Mutations in a minibinder directed at the copper chaperone PCu(A)C

The target was PCu(A)C from Ignavibacteria, with the sequence: MKKLILVLFTAGLVFSQTANKTQLSINDPWIRPAAQGANSAFFFQLENKGDKADTLIAVKFAHSEVVELHETFKKENDMMGMRAVKFVAVPAKGTVVFKPRDLHIMLIGLTKDVKIGDSYELKLVFKKAGEIKTKTVVRDMPKMK

The starting binder was a helical protein of 94 residues: SEKEKEIKEFEELAEKKGFSEEEKEILIKVFKASLAGKVDEEAFKKLEKLSAKGSPKDKKYRALGNIAEAYFLMGGFPNQDKDLLFEFIEYVKQ

In silico complex, binder last:
């Protein structure tokens, strides 16, 4: 009885911590290939299944000198602009998409070649949920219409 | 003409910001293609290679890298904004 109670207690604590981190899901993560010294970009879909909003405040990657959150936006006359942002809001029960020609994570100054078929770990840092690891693949940019 | 004036203005800005002759030549090729509503894929790939020669902590190399990556992120610049190219190299501080 005491042994069974201890196991349930331990399992319950682990479940609680894991459940908090799994309310944010990083889906379809990928990086475009690029040579050492060049820039690349990281894309994914960010789903918040929780009842409270959160904020993506940073991304960590071991193989670039700088990592920035960026957006592309439409200007006058169908021109496109691109700028750094300090954070990205993730609404409760919402999805935020990081894709080409939109929100993206800029991987600035790669410290090694990033090749198709490689796999990398990245860490997304949230204001409330903290740090969440994801594994990503390197694949080509989708074709433009 | 207005296009010739804009090209000269962009070239003068790149000169002021301390880009090398090779860097300026390629930046001007990209700018001219933008004014013509065209994509110079070869010039963007050369910019990527040039950007890799230095650290992104150097604002010049950061600007070259940002311009090259914008090609990949926006599908080449088929709706290129010449002001975006000015903005990237204005980021380079004296």
């Amino acid at each position: 009885m005491k042994k069974l109670i201890l196991v349930l207690f331990t399992a319950g604590l682990v479940f609680s911590q894991t459940a908090n981190k799994t309310q944010l899901s990083i889906n379809d993560p990928w990086i475009r290939p690029a040579a050492q010294g060049a820039n690349s970009a990281f894309f994914f879909q960010l789903e918040n299944k929780g009842d409270k909003a959160d904020t993506l405040i940073a991304v960590k990657f071991a193989h670039s000198e700088v990592v920035e959150l960026h957006e592309t936006f439409k200007k006058e006359n169908d021109m496109m602009g691109m700028r750094a942002v300090k954070f990205v809001a993730v609404p409760a029960k919402g999805t935020v998409v990081f894709k080409p020609r939109d929100l993206h994570i800029m991987l600035i100054g790669l410290t090694k070649d990033v090749k198709i078929g490689d796999s990398y770990e990245l860490k997304l840092v949230f204001k409330k949920a903290g740090e969440i690891k994801t594994k990503t693949v390197v694949r080509d940019m989708p074709k433009m219409k | 003409s207005e296009k010739e004036k804009e090209i000269k203005e962009f070239e003068e800005l790149a000169e002021k910001k301390g880009f090398s002759e090779e860097e300026k030549e390629i930046l001007i090729k990209v700018f001219k293609a933008s004014l013509a509503g065209k994509v110079d894929e070869e010039a963007f790939k050369k910019l990527e290679k040039l950007s890799a020669k230095g650290s992104p902590k150097d604002k010049k190399y950061r600007a070259l890298g940002n311009i090259a990556e914008a090609y990949f992120l926006m599908g080449g610049f088929p709706n290129q904004d010449k002001d975006l190219l000015f903005e990237f190299i204005e980021y380079v501080k004296q």

The site on the target combined strands and loops. Its strands carried the nonpolar F43, M80, M82, M106 and I108 along with the charged E65, E68 and K75, while its loops contributed R32, G37, N39 and R101. All structures and outcomes reported here were computational predictions, and none came from an assay. Each design was built on the running best, initially the starting binder, and compared with it. Below, residues belong to the binder unless assigned to the target.

The first design combined two loop mutations, P56E/G75V. Neither original residue had known partners, because the starting binder could not be placed reliably on the target. Predicted binding was reduced. Placement remained uncertain, leaving no contacts to explain why.

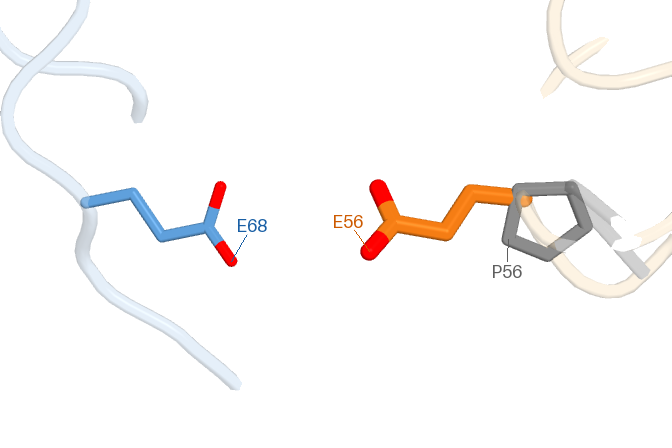
P56E near target E68, with the old side chain in gray, the new one in orange and target residues in blue. Each close-up shows one of several predicted models, with close polar atoms joined by dashes; the description keeps to bonds found in a majority of the models.

E48R/E69A/F72Y reversed a charge in helix 3, and removed a charge and added a hydroxyl in helix 4. The calculation disfavored this set, again without settling on a binding mode.

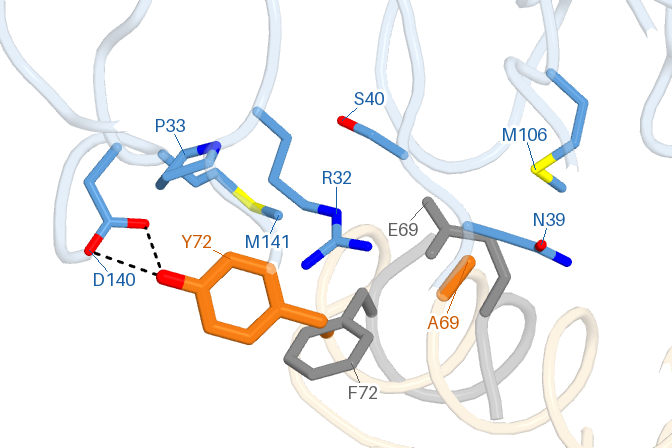
E69A and F72Y, with target residues including R32, N39, S40 and M106.

In helix 4, R62F/L73K exchanged a charged residue for an aromatic one and a nonpolar residue for a charged one. The result was a poorer predicted binder, with no dependable interface to interpret.

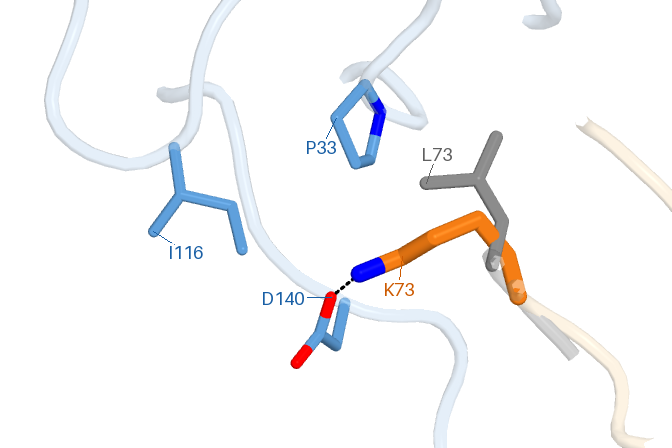
L73K with target P33, I116 and D140, the old binder overlaid on the new pose.

Q80V/L84N altered helix 5 and the loop before it, where the original contacts were likewise unknown. Predicted binding improved, and this became the running best. An interface was now discernible: V80 grazed target M79 and M80, while N84 lay against target G81 and hydrogen-bonded to the backbone of target M82. An amide can pair with an exposed strand backbone as leucine cannot, which may have helped locate the binder, although neither mutation was tested alone.

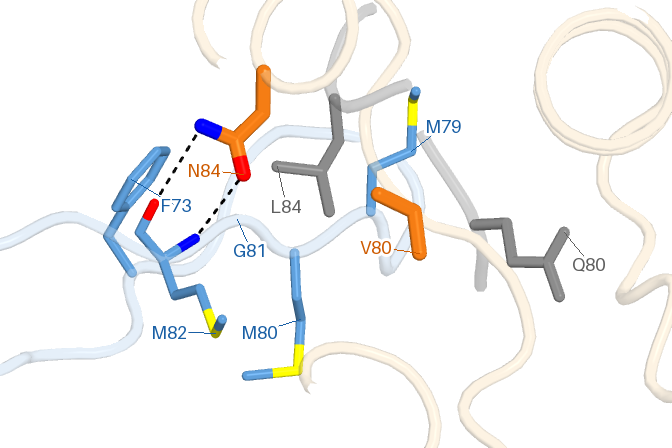
Q80V and L84N with target F73 and M79 to M82.

Next came E48D/S51N/E69K. E48 and E69 had both formed salt bridges with target R32, E69 had also rested against target N39, S40 and M106, and S51 had brushed target G37. Predicted binding was greatly reduced, and the binder lost its defined position. Lysine near an arginine may have been repelled, and aspartate may have lacked reach, but these effects could not be separated.

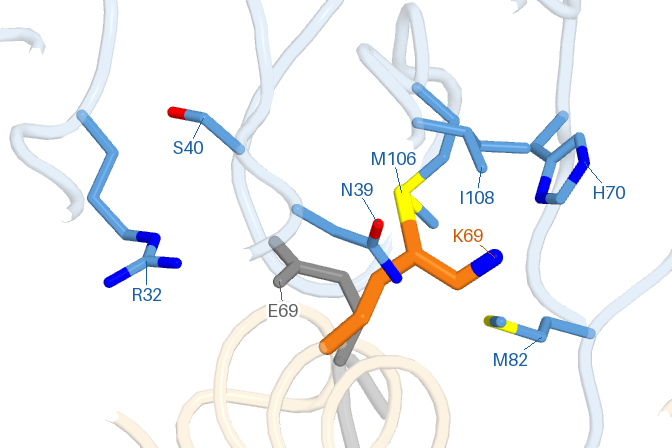
E69K among target residues including R32, N39, S40 and M106.

S55R/G65Q/F72E replaced a serine hydrogen-bonded to target E65, a glycine whose backbone bonded to target N39, and a ring lying against target R32. This design was strongly disfavored by the calculation. No reliable complex emerged; crowding at position 65 and loss of the aromatic surface were both plausible causes.

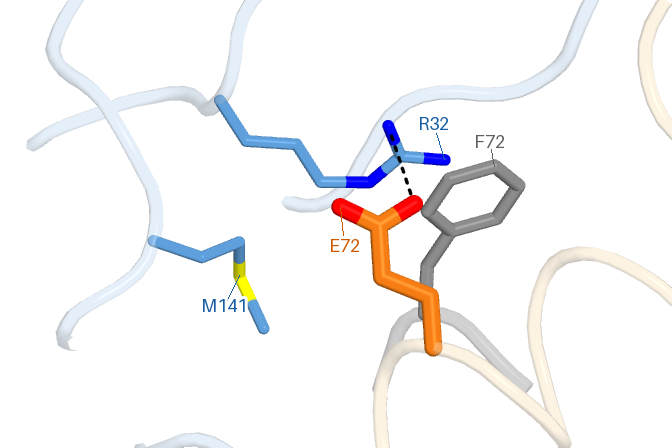
F72E beside target R32 and M141.

R62I/E69M/F72Q changed two partners of target R32, together with R62, which had formed a salt bridge with target E68 and touched target V66 and I108. Predicted binding was reduced. The placement became uncertain, perhaps because two charge pairs and an aromatic contact were removed at once.

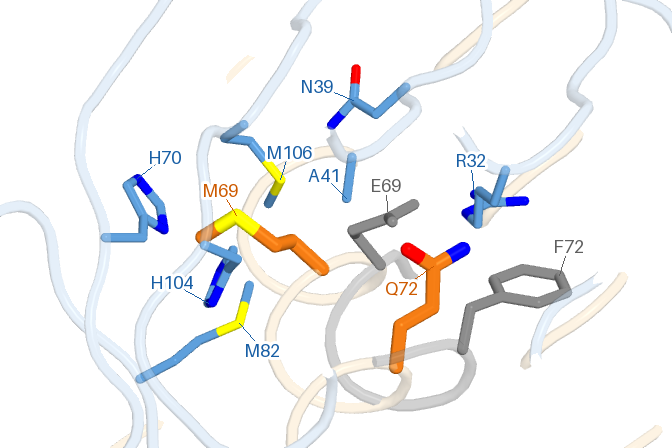
E69M and F72Q overlaid on the earlier pose, with target residues including R32, N39 and M106.

In A52F/N84S, the alanine had sat against target G37 and the asparagine had bonded to the backbone of target M82. The pair gave a poorer predicted binder that could not be positioned with confidence. Phenylalanine may have been too large for so close an approach, or serine too short to reach the strand.

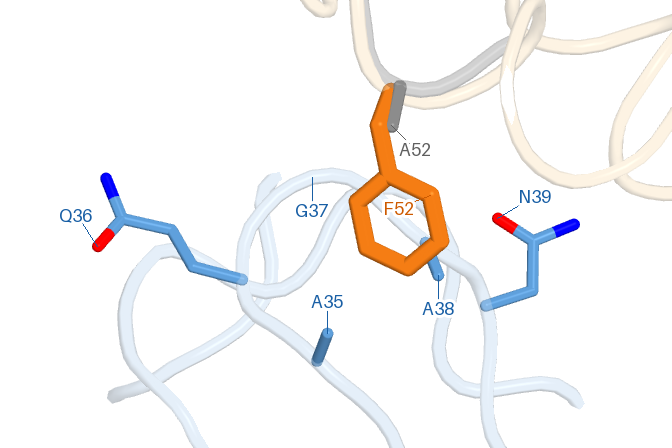
A52F overlaid on the earlier pose, beside target A35 to N39.

K57S/N84A removed the same amide, along with a lysine in marginal contact with target E65. The calculation disfavored it, and the binding mode was again unresolved. Both replacements of N84 were thus consistent with a useful hydrogen bond there, though each had a companion mutation.

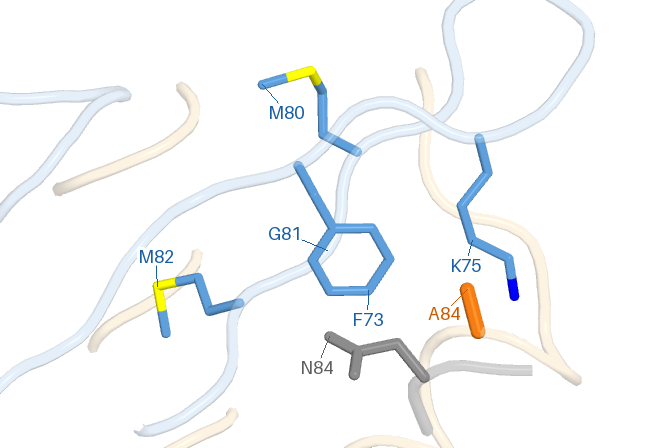
N84A with target F73, K75 and M80 to M82.

E69S alone shortened the glutamate that had paired with target R32 and lain against target N39, S40 and M106. Predicted binding improved greatly, and the mutation was carried forward. S69 hydrogen-bonded to target N39 and still touched target M106, while A52 gained contact with target A38 and F72 with target S40. A small polar residue probably let the helices settle closer to the target, outweighing the lost salt bridge.

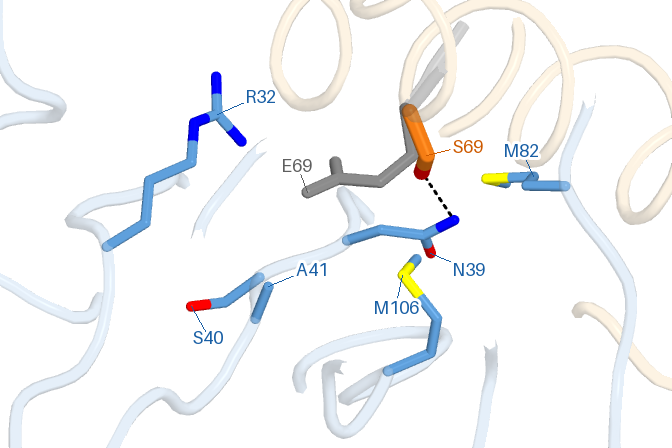
E69S with target residues including R32, N39, S40 and M106.

K59P/N66L/G75A followed. K59 had no persistent partner, N66 had only skimmed target N39 and M82, and G75 had lightly touched target R101. This was a better predicted binder and became the running best. L66 packed against target M82 and A75 against target R101 and M144, while P59 stayed out of contact. F72 also gained target A41, and N79 target M79. Leucine suits a methionine surface, so added nonpolar contact was a likely reason, though no single mutation could be credited.

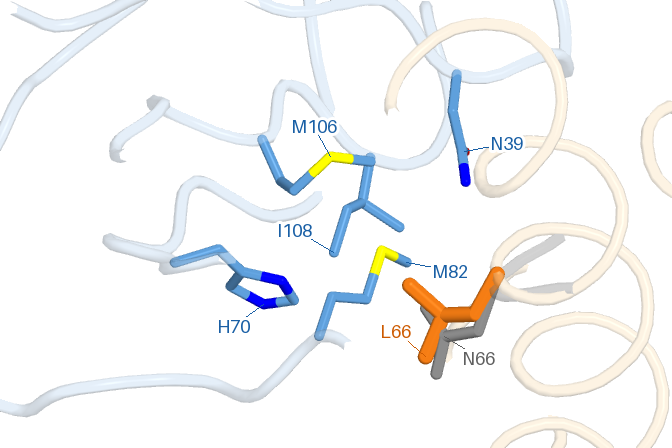
N66L with target N39, H70, M82, M106 and I108.

A14L/K82P changed residues in helices 1 and 5, neither in sustained contact with the target. Predicted binding was reduced. The new residues found no partners either, yet L66 lost target M82, N79 lost its packing against target M79, and L73 lost a backbone hydrogen bond with target R101. This suggested an indirect shift in how the binder sat.

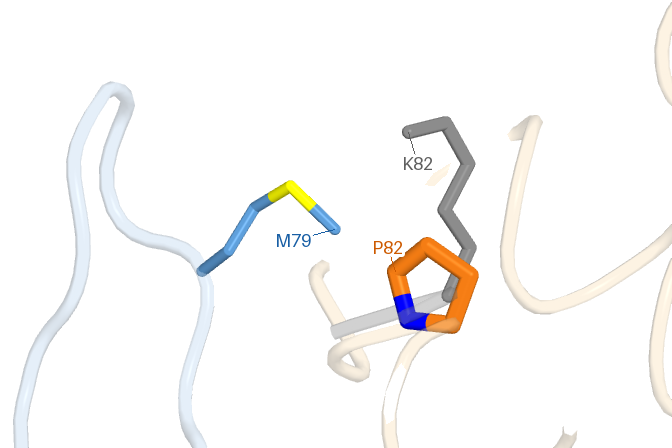
K82P near target M79.

Before P56Y/F88L, the proline had nestled against target E65, I108 and G109, and the phenylalanine against target M82. The calculation strongly disfavored the pair. Y56 traded target G109 for V66, and L88 scarcely reached target M82, which lost contact with L66 while gaining A70. Excess bulk in the loop or thinner coverage of the methionine could have been responsible.

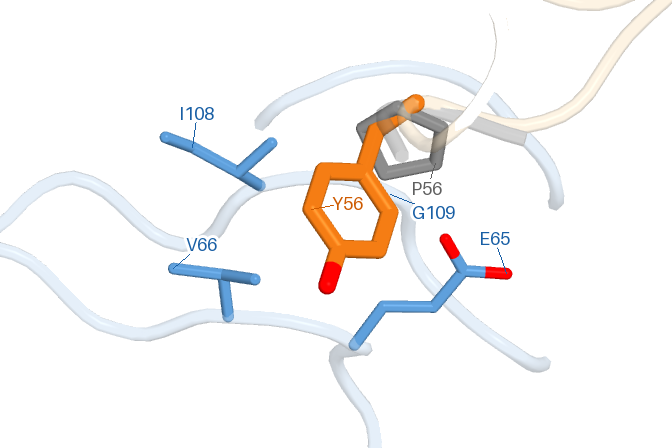
P56Y with target E65, V66, I108 and G109.

V39P/A70L/K82P involved three residues with no regular contact across the interface. Predicted binding was essentially unchanged, and the running best was retained. L70 reached target G81 and M82, P82 brushed target M79, and P39 remained unengaged. L66 also gained target I108, and N84 target F73. The extra packing may have offset a cost elsewhere in the set.

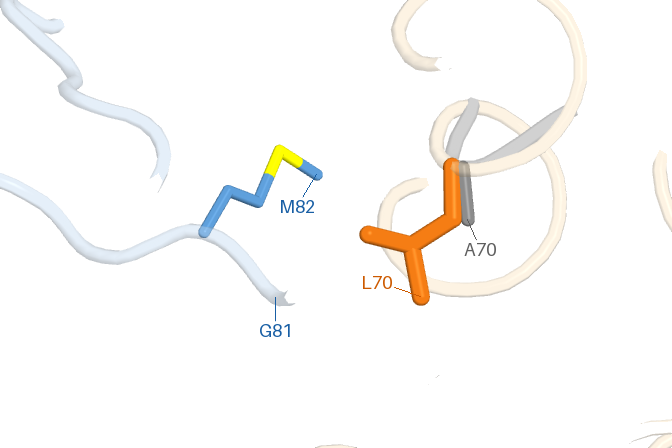
A70L beside target G81 and M82.

K82P was then made by itself, replacing the unpartnered lysine at the start of helix 5. It produced a much poorer predicted binder. Proline made no lasting contact either, so the contacts did not explain the loss, though it might have constrained the adjoining loop. By inference, its companions in the two earlier designs had compensated for it to different degrees.

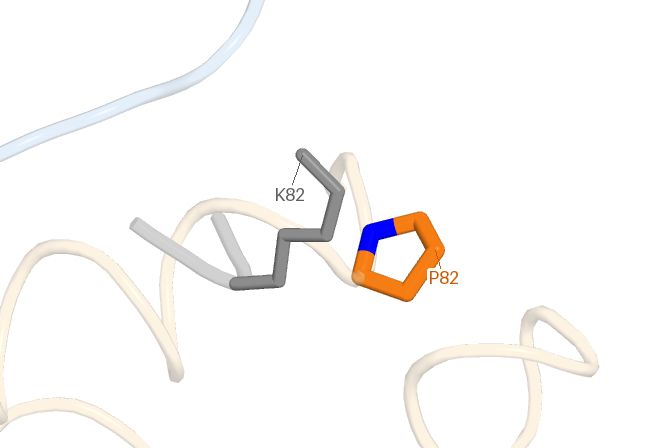
K82P, the old binder overlaid on the new pose, with no target residue near enough to draw.

P56M/S69A/K82L replaced that lysine, the proline against target E65, I108 and G109, and the serine bonded to target N39. Predicted binding was sharply reduced. M56 touched only target I108, and A69 only target M106. L66 and L73 both left target M82, although D81 and F88 gained contacts. Losing the serine hydroxyl and the compact fit at position 56 were both credible causes.

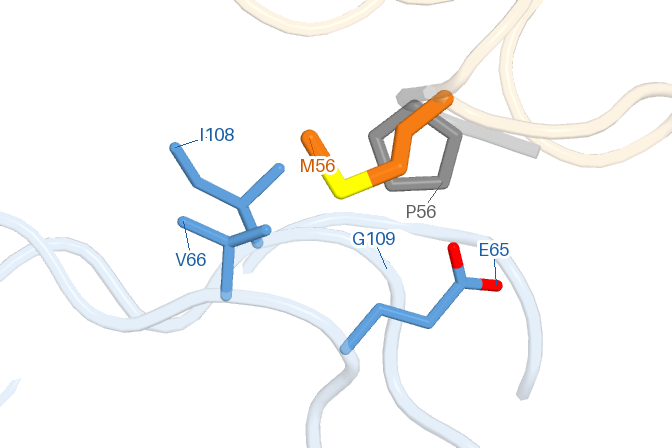
P56M with target E65, V66, I108 and G109.

D81F replaced an aspartate that had formed a salt bridge with target K75 and a backbone-to-backbone hydrogen bond with target M80. Predicted binding stayed about the same, and the mutation was not kept. F81 preserved the backbone bond without the salt bridge, implying that the main chain mattered more here than the charge.

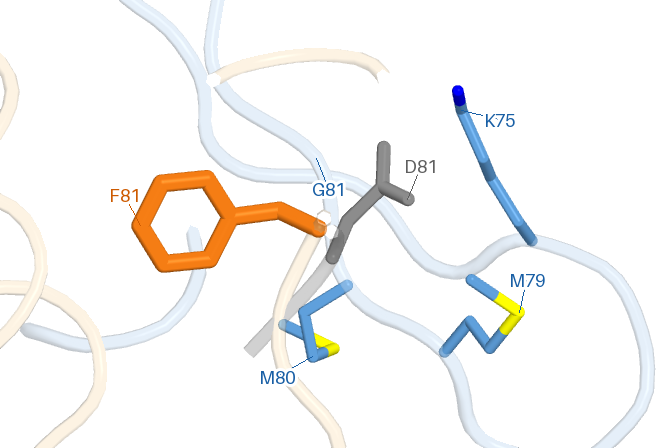
D81F with target K75 and M79 to G81.

P56A/A70L/K93P changed the proline beside target E65, I108 and G109, plus two residues lacking stable partners. The calculation favored this design, making it the running best. A56 packed against target E65 and I108 and added a backbone hydrogen bond to the former, plausibly through the amide hydrogen that proline lacks. L70 covered target G81 and M82, L66 gained target H70, M106 and I108, and P93 made no contact. The hydrogen bond and the broader nonpolar patch may both have contributed.

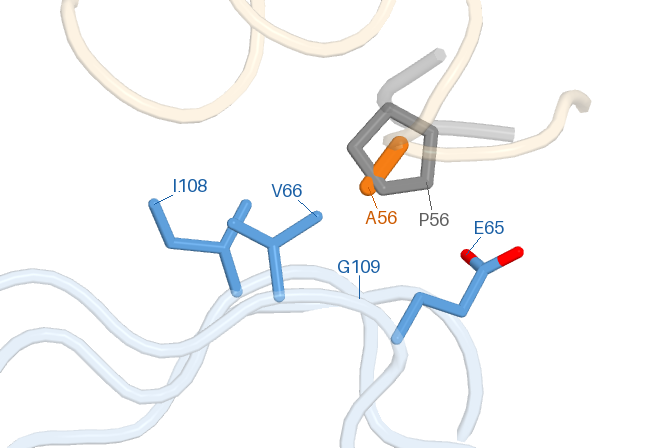
P56A with target E65, V66, I108 and G109.

A56I/D83F enlarged that alanine and replaced an aspartate paired with target K75. Predicted binding was greatly reduced. I56 still touched target E65 and I108, but both it and S55 lacked the earlier hydrogen bonds to target E65. F83 lay against target M80 and G81, and L66 lost target H70 and M82, despite new contacts at A52, L73 and M74. The branched side chain may have displaced the loop, although the missing salt bridge could also have mattered.

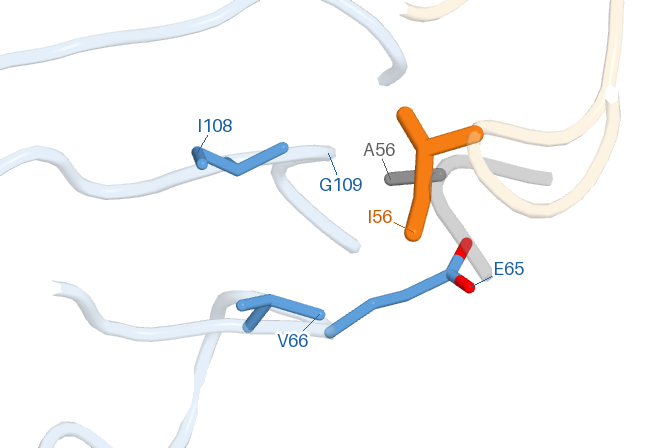
A56I with target E65, V66, I108 and G109.

The best design overall carried P56A/K59P/N66L/E69S/A70L/G75A/Q80V/L84N/K93P. It was a far better predicted binder than the start, with a confidently modelled interface, and its sequence was: SEKEKEIKEFEELAEKKGFSEEEKEILIKVFKASLAGKVDEEAFKKLEKLSAKGSAKDPKYRALGLIASLYFLMAGFPNVDKDNLFEFIEYVPQ

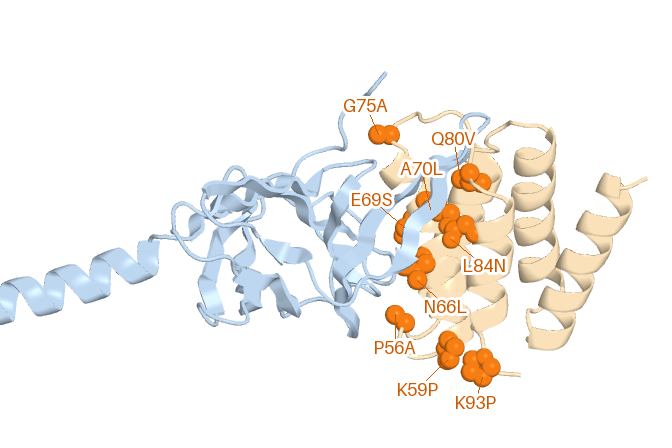
The whole final complex, with the target in pale blue, the binder in pale orange and side chains that differ from the start as orange spheres.

Taken together, the predictions favored a nonpolar face, formed by L66, L70, L73 and F88, over target M82 and its neighbours F43, M106 and I108. Beside it they favored small residues, most clearly serine at 69 for bonding to target N39, and more tentatively alanine at 56 beside target E65 and the retained A52 and G65. Along target D78 to M82, the modelled interface relied on the backbones of N79 and D81 and an amide side chain at 84. Around the edges, the best design kept aromatic rings at 72 and 77, a hydroxyl at 55, and salt bridges from E48, R62 and D83 to target R32, E68 and K75, respectively.

The predictions argued against a long side chain at 69 and against proline at 82. On the weaker evidence of combined mutations, they also disfavored bulk at 56, shortening N84, and replacing the rings at 72 and 88. Salt bridges at 69 and 81 were dispensable in the calculation, which appeared to favor close fit, hydrogen bonds involving the backbone and nonpolar coverage of target M82.